# Side-chain chemistry at a nanobody interface with a DUF6894 protein

A lone methionine marks the site considered here on a DUF6894 domain-containing protein from Microvirga. It lies on a strand just ahead of an acidic loop. Neighbouring strands offer aromatic and aliphatic side chains, and a helix bearing both kinds of charge completes the surface.

Target sequence: MAHCYFDVLNGKQVMRDDEGSEFDSLDTAVQGVARSAAEIGTDRLAKSDTSHVVIVVRDEQDQRACTVTASMKIDWHDQSPQTYHLWSA

Starting nanobody: EVQLVESGGGLVQPGGSLRLSCAASGYTGLFGYMGWYRQAPGKGREFVAAISLVESTNYADSVKGRFTISRDNSKNTVYLQMNSLRAEDTAVYYCAARKLTDSRRDYWGQGTQVTVSS

In silico complex, binder last:
């Protein structure tokens, strides 16, 4: 069992989690937060070519155990008049 | 146990405004998302607006430009400012939230009635 705290970086300020939550392990906590960060990042990417979501996982000793970063971007490429297909099967 | 309680519903004339609030109790951790759905009589529940913990917002096309969602993370509270109300906005409005660390479960309020009529 691990009690973990999750601080979210919003670019303007840190949203600190003072309540925390219980998990079977630190790894379980990290996997859950990673899924959430990816979901939030995907929604942000729908409005922009980039998204960057950072969540810091702290343990019971108020130490940073890891940082979960979900970064995604869309790089648009210049396309020639020639047709370019990824689906040939 | 997480409980979501909506308030601010009521009767309003077309063109009027209302502000809905939804406060979470029984949980002081972070919600990755908070939002609003609505259900008109005889229709299915439809999405209205959502706001993420990093304040990224999404709106249904039918409310864009008229409704504004916001949240106060220090109070675990989400708001919906509804302007330029129309008869078609008449519905029960439900608050919804999803914990940051448990994307498998959505929490729902009991709903608040919004009625737009002359």
């Amino acid at each position: 069992m691990a009690h973990c705290y999750f601080d979210v970086l919003n670019g303007k300020q840190v949203m600190r989690d003072d309540e925390g939550s219980e998990f079977d392990s630190l790894d379980t906590a990290v996997q859950g937060v990673a899924r959430s960060a990816a979901e939030i990042g995907t929604d942000r990417l729908a409005k922009s070519d980039t998204s960057h979501v950072v969540i810091v996982v702290r343990d019971e000793q108020d130490q940073r155990a890891c940082t979960v970063t979900a970064s995604m971007k869309i790089d648009w490429h210049d396309q020639s008049p020639q047709t370019y297909h990824l689906w040939s099967a | 146990e997480v409980q979501l309680v909506e308030s601010g519903g009521g009767l309003v004339q077309p063109g009027g405004s209302l502000r809905l609030s939804c406060a979470a109790s029984g949980y002081t951790g972070l919600f990755g998302y908070m939002g609003w759905y609505r259900q008109a009589p005889g229709k299915g529940r439809e999405f209205v607006a959502a706001i993420s913990l990093v304040e990224s917002t999404n709106y249904a096309d039918s409310v864009k430009g008229r409704f504004t969602i916001s949240r106060d993370n220090s109070k675990n509270t989400v708001y919906l400012q509804m302007n330029s109300l129309r008869a078609e906005d008449t519905a029960v409005y439900y608050c919804a939230a999803r914990k940051l660390t448990d994307s498998r479960r959505d929490y729902w309020g009991q709903g608040t009635q919004v009625t737009v009529s002359s």

All structures and changes in binding described here are computed, not measured in a laboratory. Numbering runs sequentially along each chain and follows no antibody scheme. Mutations are always in the binder, whose three binding loops are CDR1, CDR2 and CDR3. Each variant is made from, and compared with, the best design so far, called the reference.

## G29->R, L30->I and L100->S

In CDR1, G29 has no steady contact and L30 rests on target D17. In CDR3, L100 touches target I55 and hydrogen-bonds through its backbone to S36. Together, these mutations make predicted binding weaker. The variant cannot be placed reliably on the target, so contacts offer no explanation, and the starting design remains the reference.

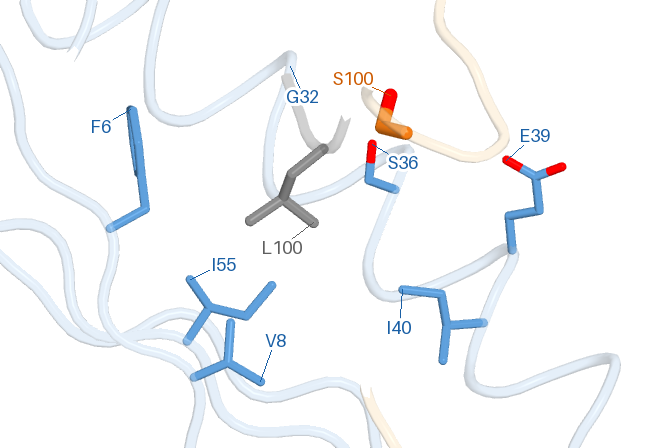
L100->S, laid onto the earlier pose near target S36 and I55, with the old side chain gray, the new one orange and target residues blue. Throughout, dashed lines are the polar contacts of just the one model drawn; the text goes by what most predictions agree on, which may be fewer bonds.

## L100->I, T101->H and S103->V

Within CDR3, L100 meets target I55 and S36, T101 lies against target F6, F23 and V33, and S103 touches target R35. If these mutations are introduced, binding is expected to improve, and all are carried forward.

I100 adds target F6 and V8. H101 stays against the phenylalanines and hydrogen-bonds to target S21, while V103 spans target R35 and S36. CDR1 also gains contacts with target V8 and E19. Fuller coverage of the hydrophobic strands is a plausible cause, although no mutation can be credited alone.

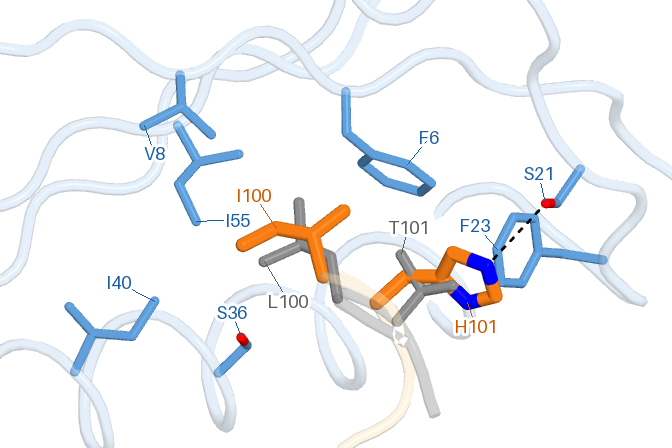
L100->I and T101->H beside target F6, V8, S21, F23 and I55.

## V54->L and S56->D

In CDR2, V54 contacts target N10 and R44, with a backbone hydrogen bond to the latter, while S56 only grazes R44. This variant's modelled engagement with the target intensifies, and it becomes the reference.

L54 gives up the hydrogen bond but reaches target I40 and V53, and D56 forms a salt bridge with target R44. Longer hydrophobic reach and complementary charge may both contribute.

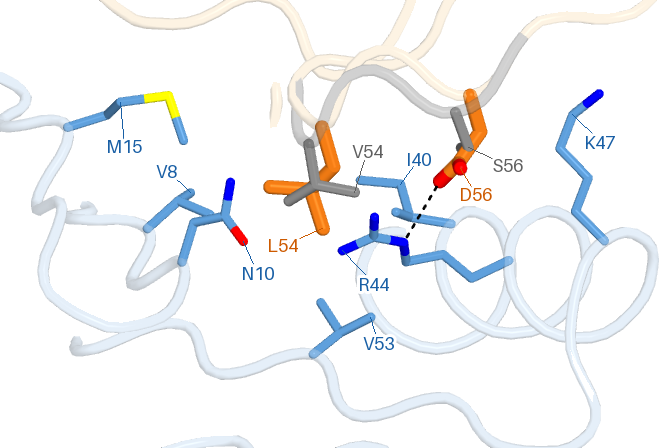
V54->L and S56->D with target N10, I40, R44 and V53.

## G32->L

G32 in CDR1 makes only glancing contact with target I40. With leucine here, predicted affinity is greatly diminished, and the mutation is dropped.

L32 presses against target S36 and I40, but binder L30 loses target V8, L54 loses target V53, and Y33 loses its bond to the target E39 backbone. The added bulk probably displaces the neighbouring residues.

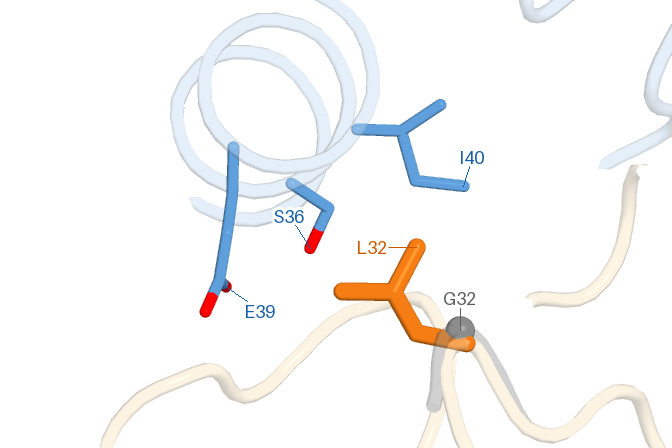
G32->L beside target S36, E39 and I40.

## T28->R and Y33->D

In CDR1, T28 hydrogen-bonds to target E19. Y33 lies across target E39, I40 and D43, bonding to D43 and the E39 backbone. The pair makes computed binding much weaker and is not kept.

R28 retains a backbone bond to target E19, whereas D33 replaces the tyrosine's contacts with a negative charge near target E39 and D43. Repulsion and loss of the ring are the likeliest causes.

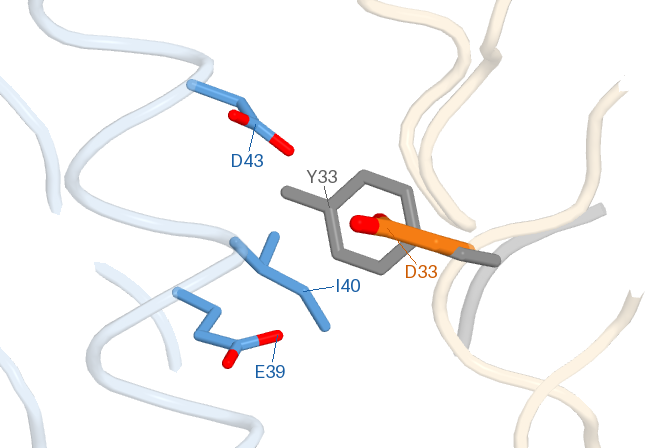
Y33->D facing target E39, I40 and D43.

## S52->A and I100->V

S52 in CDR2 touches target I40, and I100 covers target F6, V8 and I55. If both are trimmed, the prediction is severe impairment, so the reference stands. No dependable pose emerges, leaving it unclear whether the missing hydroxyl, the missing methyl group or both are responsible.

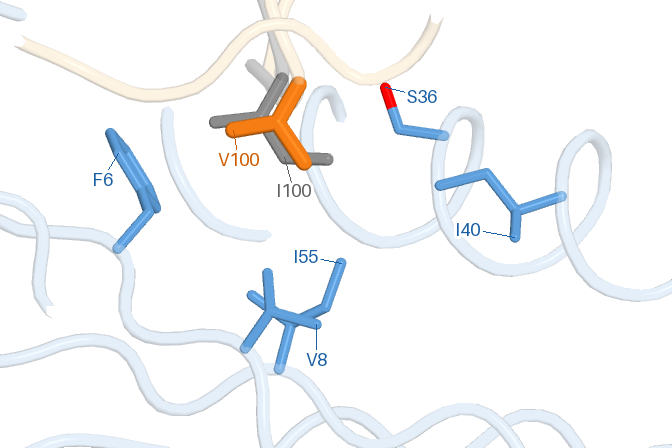
I100->V with target F6, V8, S36 and I55.

## G26->L

G26, at the start of CDR1, merely brushes target E19. The leucine variant's engagement is predicted to intensify, and L26 is carried forward.

The leucine itself scarcely reaches the target, but binder T28 now settles against target D18 and forms a backbone-to-backbone hydrogen bond with it. The benefit appears indirect, perhaps because replacing a flexible glycine favors a loop shape suited to this pairing.

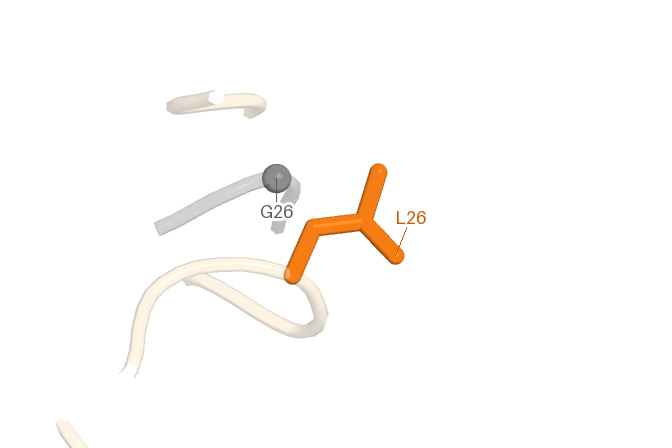
G26->L, with no target residue near enough to be drawn.

## T28->S, D56->S and V103->L

T28 bonds to target D18 and E19, D56 pairs with target R44, and V103 sits on target R35 and S36. Computed affinity is diminished relative to the reference, which stays in place.

S28 has no steady contact, S56 lacks the salt bridge, and L103 shifts from target R35 toward E39 and I40. Binder Y33 and R98 also lose their bonds to target E39. The cost may be spread over all three loops.

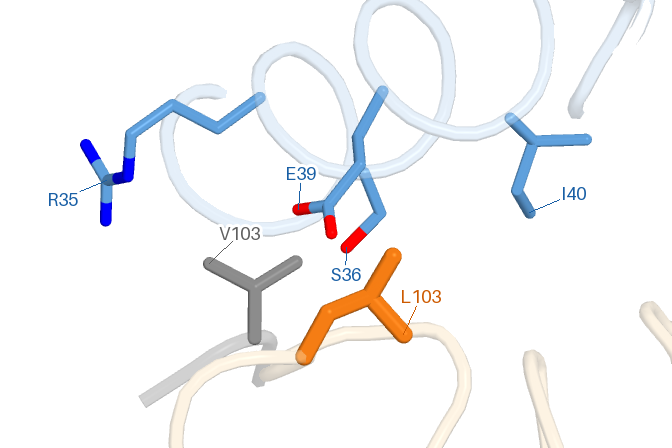
V103->L against target R35, S36, E39 and I40.

## I100->L and H101->S

I100 rests on target F6, V8 and I55, and H101 on target F6, S21 and F23. These mutations make predicted binding far weaker, and neither is retained.

Of those partners, L100 keeps only I55 and S101 only F6. Binder T28 also releases target D18. Leucine matches isoleucine in size but branches farther from the backbone, so the loss may reflect shape at position 100 as well as reduced bulk at 101.

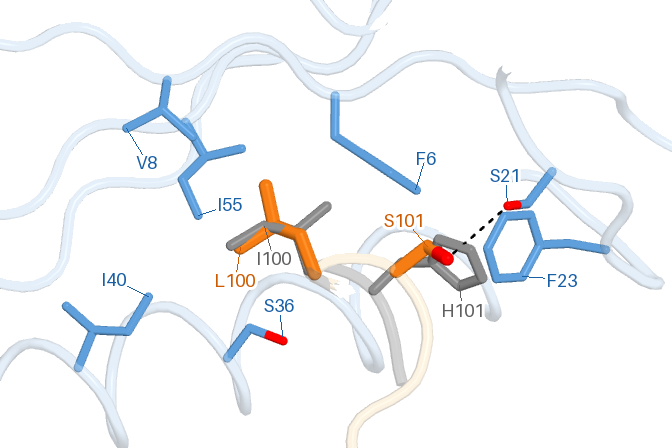
I100->L and H101->S near target F6, V8, S21, F23 and I55.

## T28->R and V103->I

T28 holds target D18 and E19 in the acidic loop, while V103 contacts target R35 and S36 on the helix. If both are enlarged, the computed verdict is improvement, and this variant becomes the reference.

R28 preserves the backbone pairing, adds a bond to the target D18 backbone and lies along E19. I103 extends to target E39, although binder R98 loses its salt bridge there. Arginine suits an acidic neighbourhood, but it forms no salt bridge here, so added packing and hydrogen bonding are the likelier explanation. Its earlier pairing with Y33->D probably suffered from the aspartate.

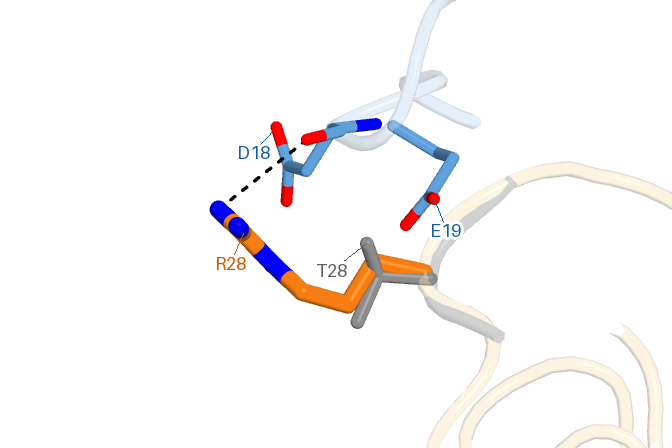
T28->R alongside target D18 and E19.

## R28->T and H101->T

R28 grips target D18 and E19, and H101 covers target F6, S21 and F23. With both starting threonines restored, modelled engagement fades sharply, and the reference is unchanged.

T28 holds target E19 but not D18, T101 misses target S21, and binder I100 slips off target F6. Threonine at 28 paired with D18 in an earlier reference containing H101, which suggests that the two loops influence each other's seating.

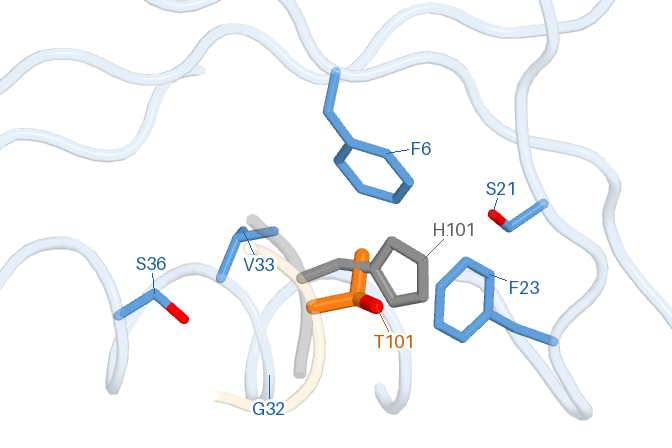
H101->T with target F6, S21 and F23.

## G32->N, L53->Q and N58->R

G32 skims target I40. In CDR2, L53 lies on target V8 and M15, the site's methionine, and N58 has no steady partner. Expected affinity falls below that of the reference, and the variant is set aside.

N32 hydrogen-bonds to target S36 and E39, Q53 keeps the leucine's partners, and R58 forms a salt bridge with target D43. However, binder Y33 loses contacts with the helix and L54 leaves target I40. The new polar bonds apparently fail to offset those losses or the placing of an amide on a hydrophobic patch.

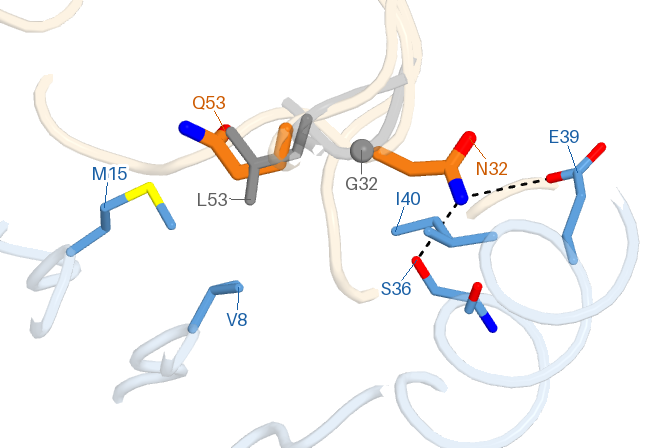
L53->Q and G32->N with target V8, M15, S36 and E39.

## L53->F

L53, seated on target V8 and M15, is here mutated alone. Phenylalanine makes modelled binding much weaker, so leucine stays.

The ring additionally reaches target I40 and V53, yet binder L30 loses target R16 and D17, and Y33 no longer lies against target E39. As with G32->L, a larger side chain seems to gain its contacts at its neighbours' expense.

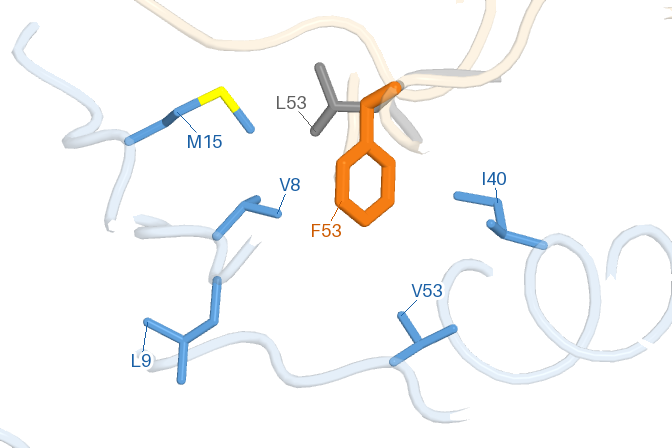
L53->F among target V8, M15, I40 and V53.

## R28->P, L53->G and D102->N

R28 bonds to the target's acidic loop, L53 covers target V8 and M15, and D102 in CDR3 hardly reaches target S36. If these mutations are introduced, binding is expected to be severely impaired, and none is adopted.

The variant has no trustworthy pose to interpret. On chemical grounds, proline removes a backbone hydrogen-bond donor and glycine removes a hydrophobic side chain, and either could matter.

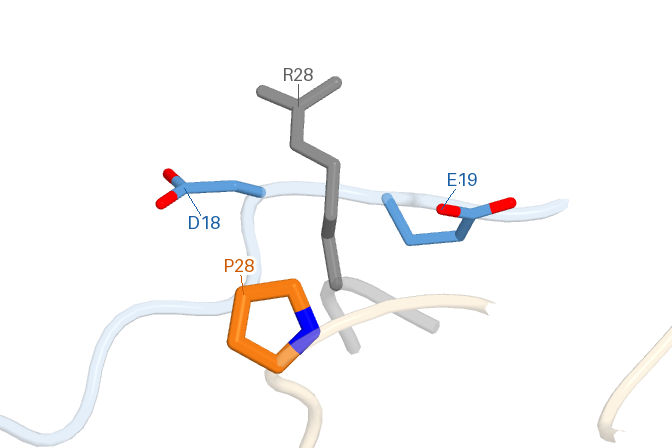
R28->P, laid onto the earlier pose beside target D18 and E19.

## G32->S, L54->P and I103->V

G32 lightly touches target I40, L54 contacts target N10, I40 and R44, and I103 spans target R35, S36 and E39. This variant's predicted engagement fades markedly, and the reference holds.

S32 now rests on target I40, P54 loses it, and V103 keeps the same partners. Binder R28 loses its backbone pairing with target D18. Crowding at 32 or proline's constraint on CDR2 may shift the binder, but the effects cannot be separated.

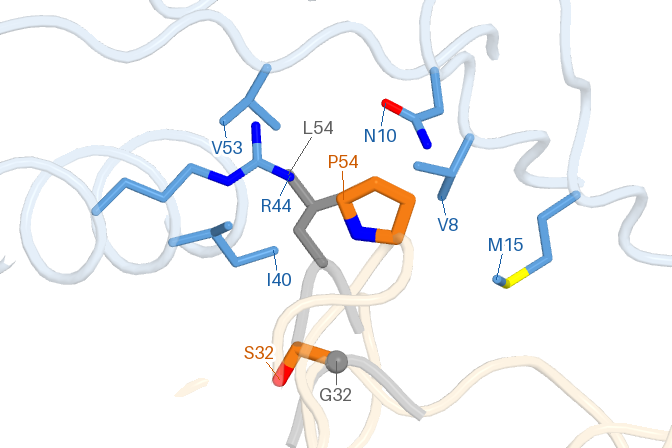
L54->P and G32->S near target N10, I40 and R44.

## R28->P and L30->N

R28 engages target D18 and E19, while L30 spreads over target V8, M15, R16 and D17. Predicted affinity is greatly diminished, and both mutations are discarded.

P28 keeps the backbone pairing with target D18 but loses the arginine's other hydrogen bonds. N30 bonds to the backbone of target F6 and M15 while leaving R16 and D17, and binder Y33 loses much of its hold on the helix. CDR1 seems to rearrange at the cost of its overall fit.

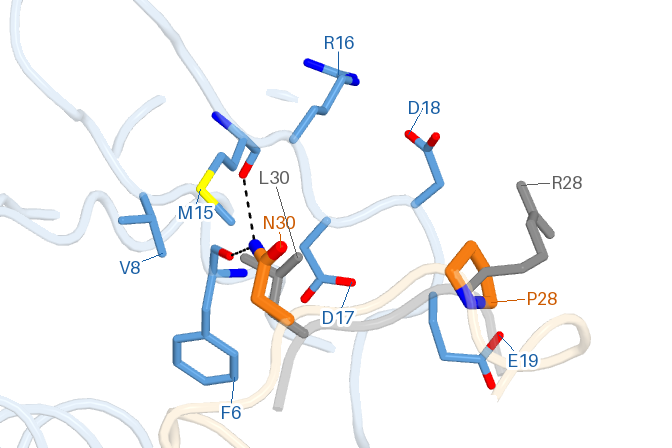
L30->N and R28->P with target F6, V8 and M15 through E19.

## L30->P, L53->K and H101->Q

Both leucines contact target V8 and M15, with L30 also reaching R16 and D17, and H101 lies on target F6, S21 and F23. The combination makes computed binding far weaker and is not carried forward.

P30 touches only target F6 and D17, K53 brings a charge to the leucine's nonpolar partners, and Q101 hydrogen-bonds to target S21 beside the phenylalanines. Binder R28 loses its backbone pairing with target D18. A distorted CDR1 and a poorly solvated lysine are plausible causes.

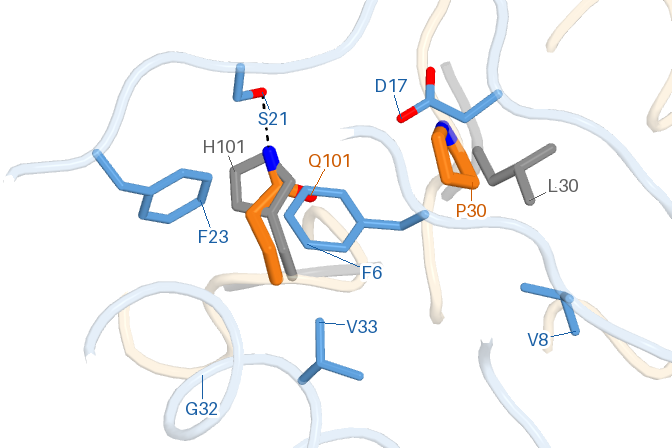
H101->Q and L30->P with target F6, D17, S21 and F23.

## L26->G, I100->L and H101->T

L26 only skirts target E19, whereas I100 and H101 cover the strands around target F6. If all revert to their starting identities, the predicted verdict is strong impairment, and the reference is kept.

L100 loses target F6 and V8, T101 exchanges target S21 for V33, and binder R28 loses its backbone pairing with target D18. This largely mirrors the earlier gains, consistent with roles for both CDR1 shape and CDR3 packing.

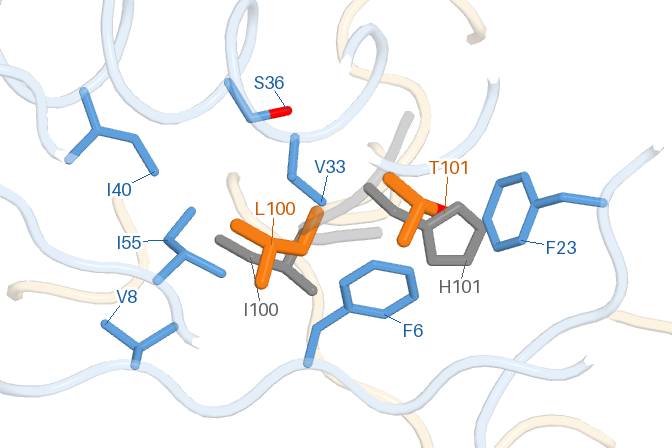
I100->L and H101->T beside target F6, V8, F23, V33 and I55.

## The resulting design

The best design overall carries G26->L, T28->R, V54->L, S56->D, L100->I, T101->H and S103->I. It is predicted to bind far better than the starting nanobody, and its interface is modelled with confidence.

Final sequence: EVQLVESGGGLVQPGGSLRLSCAASLYRGLFGYMGWYRQAPGKGREFVAAISLLEDTNYADSVKGRFTISRDNSKNTVYLQMNSLRAEDTAVYYCAARKIHDIRRDYWGQGTQVTVSS

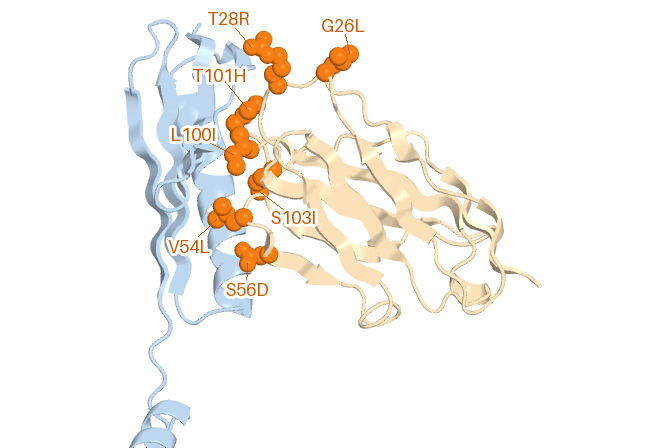
The whole final complex, with the target pale blue, the binder pale orange and side chains that differ from the start as orange spheres.

## What the target wants from a binder

The predictions favor an interface shared among all three loops, although most preferences are inferred from grouped mutations. In CDR3, they favor isoleucine at 100 against target F6, V8 and I55, histidine at 101 against target F6, S21 and F23, and a beta-branched hydrophobic residue at 103 on the helix. In CDR2, they favor leucine at 53 on target V8 and M15, leucine at 54 reaching target I40, and aspartate at 56 opposite target R44.

In CDR1, they favor arginine at 28 along target D18 and E19, apparently supported by leucine at 26. Leucine at 30 links the target's strands to that loop, and tyrosine at 33 supplies both packing and hydrogen bonds to the helix.

The predictions disfavor bulk in place of binder G32 and phenylalanine at 53. Variants with an acid at 33, polar residues at 30 or 53, or proline at 28, 30 or 54 also fare poorly. New contacts tend to be favored only when the rest of the interface stays seated.